The target was the ribonuclease VapC.

Target sequence: MDKGGEGEKPKVVVDASVAVKWVIPGEPWEEQAVALKDMVVSGEVEAYAPQLIMYEVASVILKAVLRGILKPSRGAEALRAFKDLGISIQAFDWDCAAEDLAAALETGLTIYDSVYLHLSRRLNCRLVTADGELEEKGRNVAEIVLLGDLKLQR

Starting minibinder: YGNIKDPERARRAIHVLLWDAVVEKGLPEDIKEAAERVLKEQRDSPVEADDVERVADALERYMPEAAERLRYLARVIR

Modelled complex:
């Protein structure tokens, strides 16, 4: 029986592969990405991410500018749009680093991907990703949903 | 977006929707530039509801849901 109505909003951890679609739209799964974005912006879903996502998104924006996909003057606006989505950014410390290393050793994923797995476990909520390798390698460590498979029911 | 009643939250949602217009494939460049001008003005001062509504009017034929949301949010910040 689902009791997540008025008292508790659905929570998800999102990674850079999802967040990039919200800032620089692209294929595939654009419809699912837009639907999740709307729920995050409206406050119907609480989205969480580690501080690492800020650098990952900035890196993608920089590449888009360098490749001519975005005008240089639009890079700051892209990052500001990301900030305004309302994702709750989670702090990082040495205890987090130790746990992230343990998760990376367990899964064979990079330390950077493991930061997301650990956050999902710590917050006891699903990790939503568009990265099939992360889902495949992390599925036995955390609850992961591919963006294309995400069903946003109330 | 109809559940957003706080002007500060409305302004953040406006930023997101204006950015959606800036990156929309196939949107005329003059409309993208109009949205971008409003985005840049918010750095220096609160966005004006009338400016948001003008962008919404320009978007109506291309992005009708976004236009509707922008008009609602403009009322929240007015």
């Amino acid at each position: 029986m689902d009791k997540g109505g008025e008292g508790e909003k659905p929570k998800v951890v999102v990674d850079a592969s999802v967040a990039v679609k919200w800032v620089i739209p692209g294929e595939p799964w654009e419809e699912q990405a837009v639907a999740l974005k709307d729920m995050v912006v409206s406050g119907e879903v609480e989205a969480y991410a580690p501080q690492l996502i800020m650098y990952e998104v900035a890196s993608v924006i920089l590449k888009a500018v360098l490749r001519g996909i975005l005008k240089p003057s639009r890079g700051a606006e892209a990052l500001r749009a990301f900030k305004d989505l309302g994702i709750s950014i989670q702090a990082f410390d040495w205890d987090c680093a130790a746990e992230d290393l343990a998760a990376a050793l367990e899964t064979g994923l990079t330390i950077y991907d493991s930061v997301y797995l650990h956050l999902s476990r710590r917050l006891n909520c699903r990790l939503v990703t568009a990265d099939g390798e992360l889902e495949e390698k992390g599925r036995n460590v955390a609850e992961i949903v591919l963006l294309g498979d995400l069903k946003l029911q109330r | 977006y109809g559940n957003i009643k706080d002007p500060e939250r409305a302004r953040r949602a406006i930023h997101v929707l204006l950015w959606d217009a800036v990156v929309e494939k196939g949107l005329p460049e003059d409309i993208k530039e109009a949205a971008e001008r409003v985005l840049k003005e918010q750095r220096d001062s609160p966005v004006e509801a009338d400016d948001v509504e003008r962008v919404a009017d320009a978007l109506e034929r291309y992005m009708p849901e976004a236009a509707e949301r922008l008009r609602y949010l403009a009322r929240v910040i007015r």

All structures and binding outcomes here were computed, and none was confirmed by experiment.

The first trial made Ile4His in the binder's opening loop, where isoleucine rested against target Ser42. The edit left a far weaker predicted binder. No reliable bound arrangement emerged, so a poor fit of the more polar ring could only be suspected.

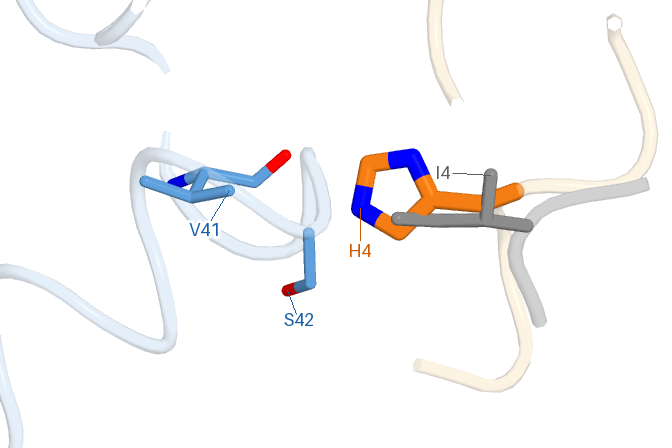
Ile4His beside target Val41 and Ser42, with the old side chain gray, the new one orange and target residues blue. Dashes in these pictures mark polar contacts in a single prediction; some don't hold up in repeat predictions, and the text doesn't count them.

Arg9Met/Leu39Gln changed a first-helix arginine that hydrogen-bonded to the backbone of target Ser42 and a second-helix leucine lying against target Glu77. The pair weakened the predicted interaction. Both replacements only grazed the target, and either lost contact may have mattered.

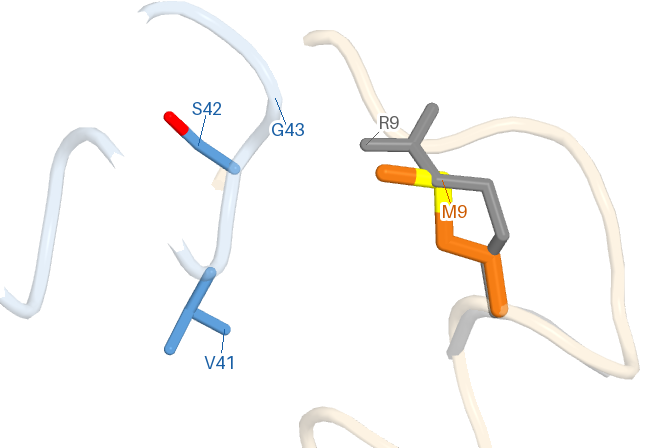
Arg9Met near target Val41, Ser42 and Gly43.

Arg9Thr/Val22Trp/Arg43Asp altered the same arginine, a first-helix valine touching target Arg74, and a loop arginine that formed a salt bridge with target Glu77 and lay against target Arg80. Here predicted binding fell sharply. The complex could not be placed reliably; crowding by tryptophan and repulsion between aspartate and Glu77 were possible causes.

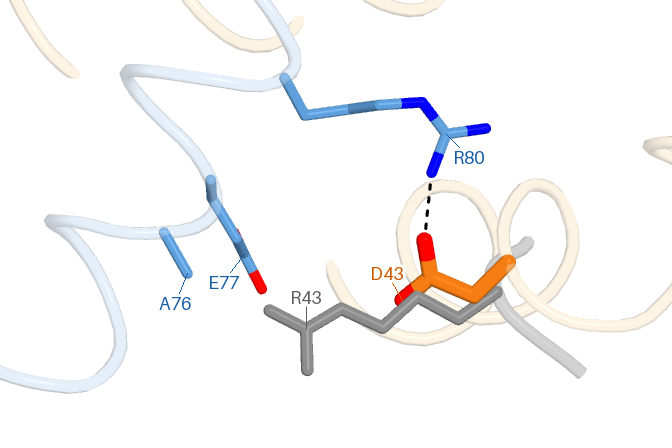
Arg43Asp near target Ala76, Glu77 and Arg80.

Tyr1Arg/Glu29Lys/Glu36Gln replaced the terminal tyrosine, which contacted target Asp38 and Val41, and two second-helix glutamates, both paired with target Arg74 and the first also with Lys71. This binder was predicted to stick far worse than the reference, still the starting design. No dependable pose was found, plausibly because a basic target patch had lost its acidic partners.

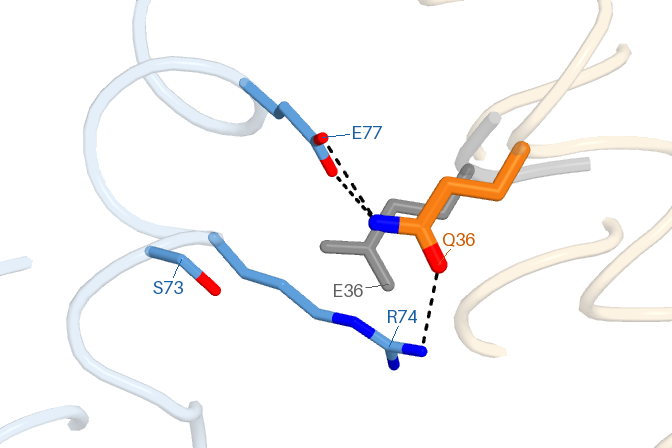
Glu36Gln near target Ser73, Arg74 and Glu77.

Val22Trp/Arg43Tyr put aromatic rings at binder positions that had touched target Arg74, Glu77 and Arg80. Were these edits made, recognition would be expected to deteriorate greatly. The pose was again uncertain, casting suspicion on the recurring tryptophan without isolating it.

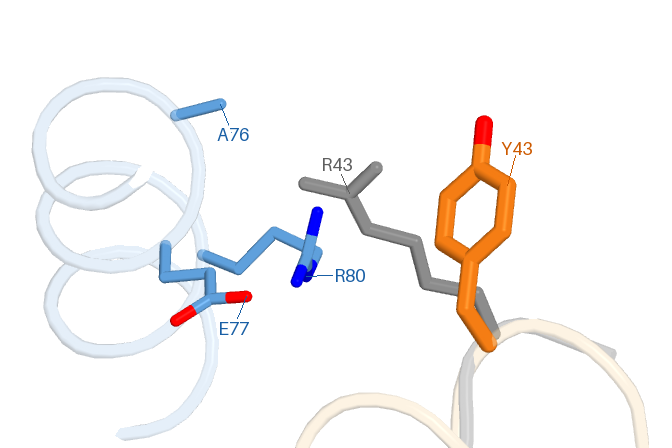
Arg43Tyr near target Ala76, Glu77 and Arg80.

Ala13Lys/Lys40Arg enlarged a first-helix alanine that grazed target Val41 and a second-helix lysine resting on target Glu77. The edits left a much weaker predicted binder. With no trustworthy complex to inspect, a lack of room for lysine near Val41 remained conjecture.

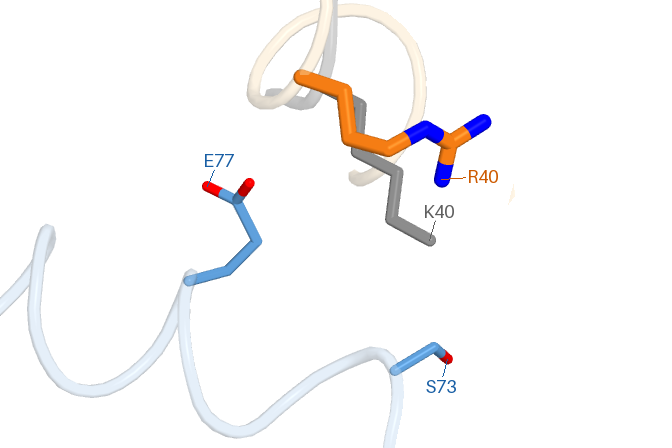
Lys40Arg near target Ser73 and Glu77.

Arg43Pro changed only the loop arginine that met target Glu77 and Arg80. The predicted interaction was essentially unaltered, and the reference was retained. Proline merely brushed Arg80, suggesting that the salt bridge was dispensable or that relief of repulsion between the arginines offset its loss.

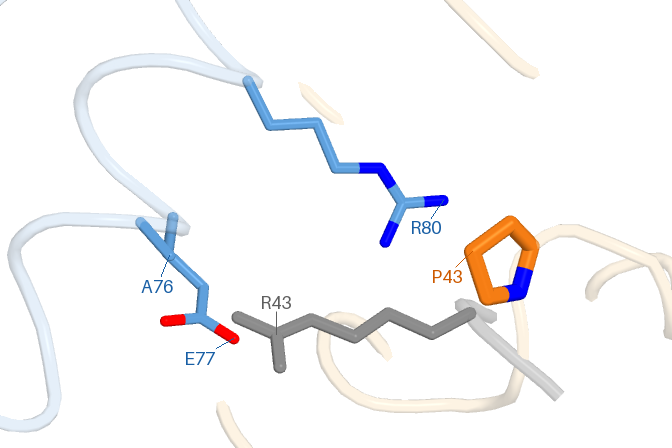
Arg43Pro near target Ala76, Glu77 and Arg80.

Tyr1Arg/Trp19Asn/Lys40Tyr changed the binder's contacts with target Asp38, Val41 and Glu77, and replaced a first-helix tryptophan. That ring hydrogen-bonded to the backbone of target Val23 and nestled among Val23, Leu70, Arg74, Glu77, Ala78 and Ala81. Here predicted binding dropped steeply. No credible pose remained, perhaps partly because asparagine was too small and polar for this pocket.

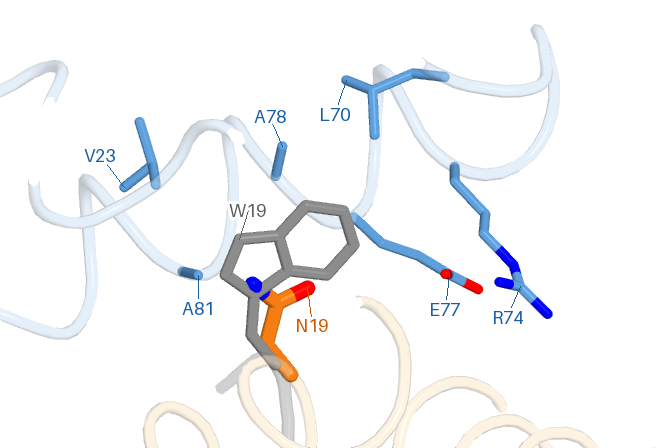
Trp19Asn among target Val23, Leu70, Arg74, Glu77, Ala78 and Ala81.

Tyr1Met/Asn3Gly/Trp19Phe revisited the terminal tyrosine and the pocket, and removed a loop asparagine bonded to the backbone of target Ser42. This binder was predicted to stick worse than the reference. Methionine kept only target Val41, and glycine made no lasting contact. Phenylalanine retained target Glu77, Ala78 and Ala81 but lacked the hydrogen bond, so incomplete pocket filling probably contributed.

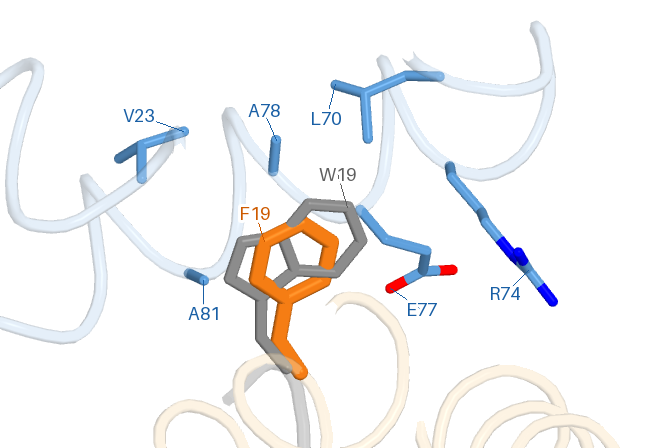
Trp19Phe among target Val23, Leu70, Arg74, Glu77, Ala78 and Ala81.

Val23Phe enlarged the binder's first-helix valine that touched target Pro25. With this edit, recognition was expected to deteriorate severely. The ring also reached target Leu70 and Arg74, but binder Trp19 lost the former, binder Val22 lost the latter, and binder Glu29 parted from target Lys71. The added bulk apparently displaced useful neighbours.

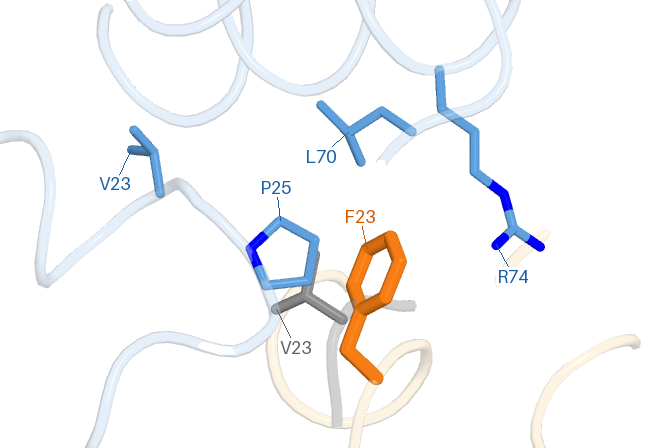
Binder Val23Phe near target Val23, Pro25, Leu70 and Arg74.

Tyr1Gly/Ile4Tyr altered the opening loop where it met target Asp38, Val41 and Ser42. The edits left a weaker predicted binder. The new tyrosine still lay against Ser42, but glycine only skimmed target Glu44, so losing the terminal ring's packing and hydrogen bond was a plausible cost.

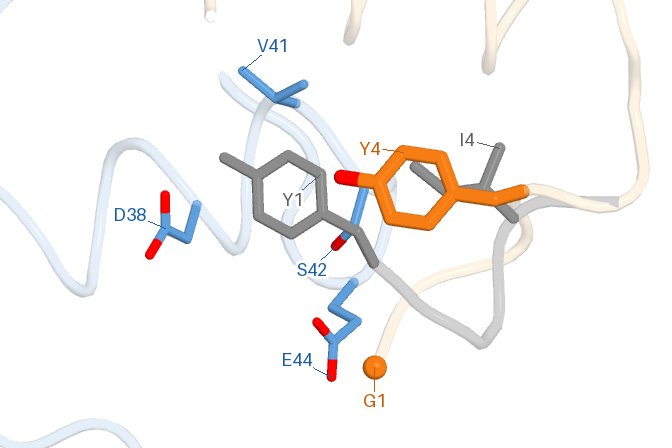
Tyr1Gly/Ile4Tyr near target Asp38, Val41, Ser42 and Glu44, with the old binder overlaid on the new pose.

His15Arg/Val16Leu/Lys25Pro changed two first-helix residues and one in the following loop. Histidine had hydrogen-bonded to target Asp84, valine had touched target Lys37, Val41, Asp84 and Leu85, and lysine had paired with target Glu27. The combination strengthened the predicted interaction and became the reference. Arginine formed a salt bridge with Asp84, leucine traded Lys37 for target Ala81, and proline made no stable contact. Charge pairing and fuller hydrophobic packing may both have helped, though no edit was isolated.

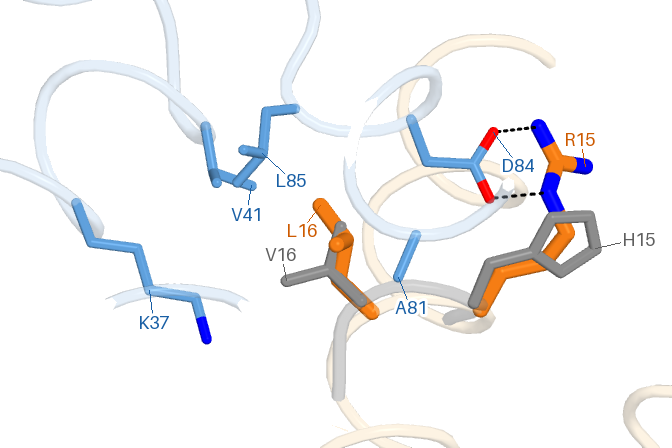
His15Arg/Val16Leu near target Lys37, Val41, Ala81, Asp84 and Leu85.

Gln42Tyr replaced a binder loop residue with no persistent target contact. Here predicted binding rose, and the edit was carried forward. Tyrosine made no lasting contact either. Elsewhere, binder Arg43 regained a bridge to target Glu77 lost in the preceding trial, while hydrogen bonds to target Ser42 disappeared; these mixed shifts did not clearly explain the gain.

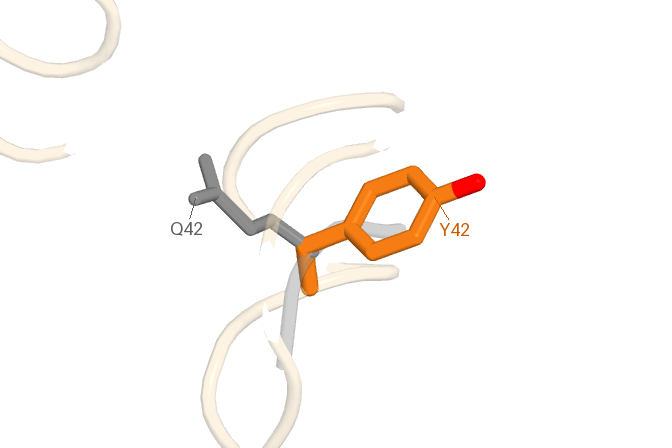
Gln42Tyr, with no target residue close enough to be drawn.

Arg15Phe replaced the binder arginine paired with target Asp84. This binder was predicted to stick far worse than the reference. The ring lay against target Arg80 and Ala81 instead, suggesting that nonpolar packing could not substitute for a polar partner to the aspartate.

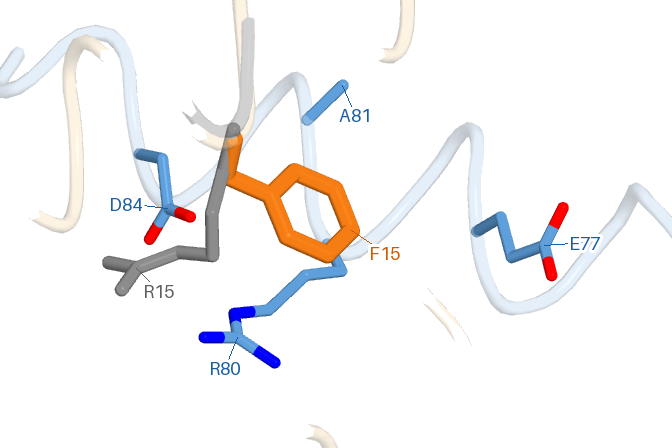
Arg15Phe near target Glu77, Arg80, Ala81 and Asp84.

Lys32Gln/Glu48Pro changed a second-helix lysine that grazed target Arg74 and a loop glutamate without lasting target contact. With these edits, recognition was expected to improve, and both entered the reference. Glutamine still grazed Arg74, and proline gained no partner. Binder Lys40 acquired a hydrogen bond to the backbone of target Ser73, although binder Glu29 lost its bridge to Arg74. Reduced repulsion or a stiffer loop might have accounted for the improvement.

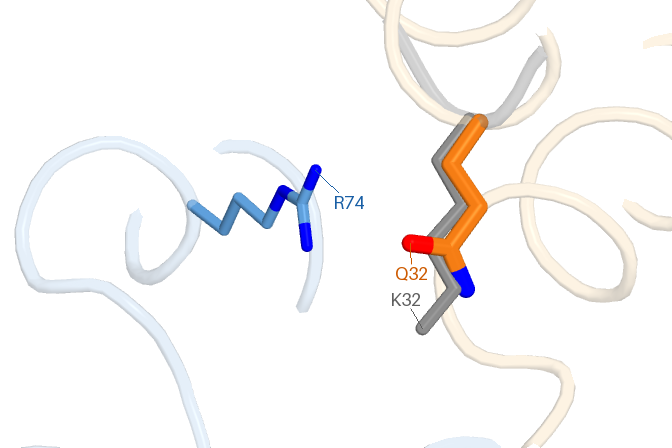
Lys32Gln beside target Arg74.

Trp19Tyr/Asp20Gly/Glu36Arg replaced the pocket tryptophan and two binder acids, paired respectively with target Lys37 and Arg74. The edits left a far weaker predicted binder. Tyrosine preserved the backbone hydrogen bond but lost target Leu70 and Arg74, glycine offered no contact, and arginine brought like charge beside Arg74. Poorer packing and broken salt bridges probably acted together.

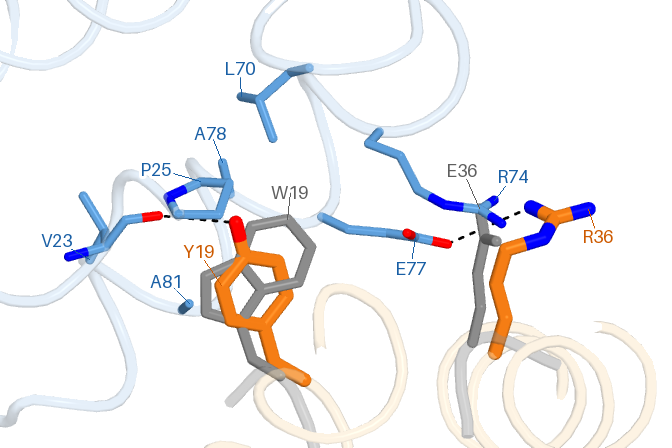
Trp19Tyr/Glu36Arg near target Val23, Leu70, Arg74 and Glu77.

Trp19Tyr/Glu36Arg/Lys40Tyr repeated two of those edits and replaced the lysine contacting target Ser73 and Glu77. The set weakened the predicted interaction. Binder Tyr19 again missed target Leu70 and Arg74, and binder Tyr40 found no partner, but the new arginine bridged to Glu77. That bridge, or keeping binder Asp20, may have made this loss the milder one.

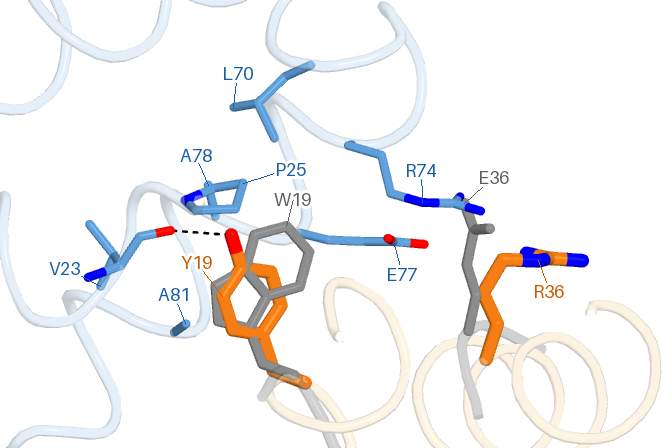
Trp19Tyr/Glu36Arg among target Val23, Arg74, Glu77, Ala78 and Ala81.

Arg15Ala/Val22Ala/Glu36Met changed the binder's partner for target Asp84 and two residues contacting target Arg74. Here predicted binding fell heavily. Binder Ala15 scarcely reached Asp84, binder Ala22 hydrogen-bonded to Arg74 through its backbone, and methionine lay against target Arg74 and Glu77. These contacts apparently could not replace the lost salt bridges.

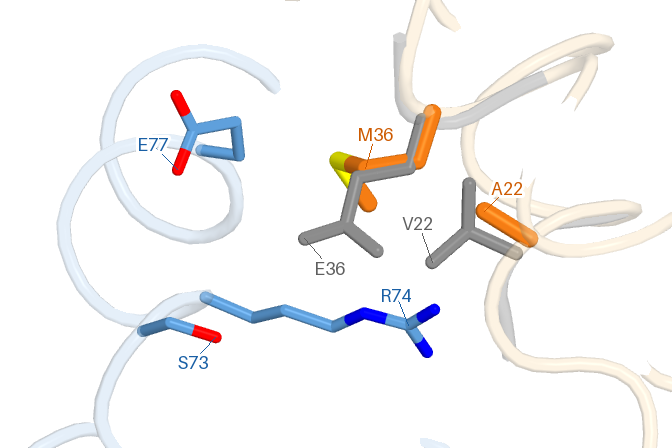
Val22Ala/Glu36Met near target Ser73, Arg74 and Glu77.

Trp19Glu/Val23Met/Arg43Lys altered the pocket tryptophan, the valine on target Pro25 and the arginine bridging to target Glu77. Were these edits made, recognition would be expected to deteriorate greatly. No reliable complex was obtained, though placing a charge in a largely nonpolar pocket was a likely liability.

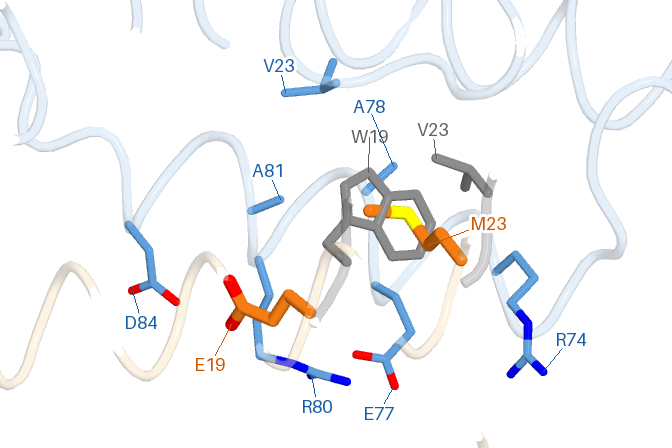
Binder Trp19Glu/Val23Met near target Val23, Arg74, Glu77, Ala78 and Ala81.

The best design carried His15Arg/Val16Leu/Lys25Pro/Lys32Gln/Gln42Tyr/Glu48Pro. It had a confidently modelled interface and was predicted to bind far better than the starting design.

Final sequence: YGNIKDPERARRAIRLLLWDAVVEPGLPEDIQEAAERVLKEYRDSPVPADDVERVADALERYMPEAAERLRYLARVIR

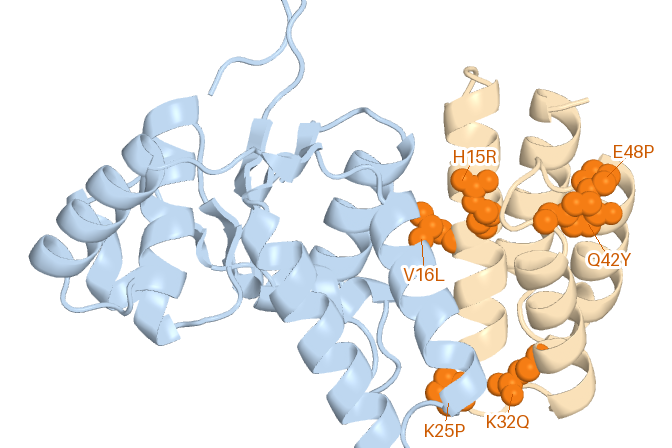
The final complex, with the target pale blue, the binder pale orange and side chains differing from the start as orange spheres.

The predictions favored an interface carried by the binder's first helix: tryptophan at position 19 filling the pocket and bonding to the backbone of target Val23, leucine at 16 against target Val41, Ala81 and Leu85, and compact valines at 22 and 23. Around this core they favored complementary charges, with binder Arg15 facing target Asp84 and binder Asp20, Glu29 and Glu36 facing target Lys37, Lys71 and Arg74, respectively, although only position 15 among these was tested alone. The preferred design also kept Tyr1 and Ile4 in its opening loop and had tyrosine at 42, glutamine at 32 and prolines at 25 and 48, with little direct contact to explain those four. Binder position 43 tolerated proline. The changes to avoid were histidine at 4, phenylalanine at 15 or 23 and, on the less certain evidence of combined edits, bulk at 22, smaller residues at 19 and removal of the acids facing the target's basic side chains.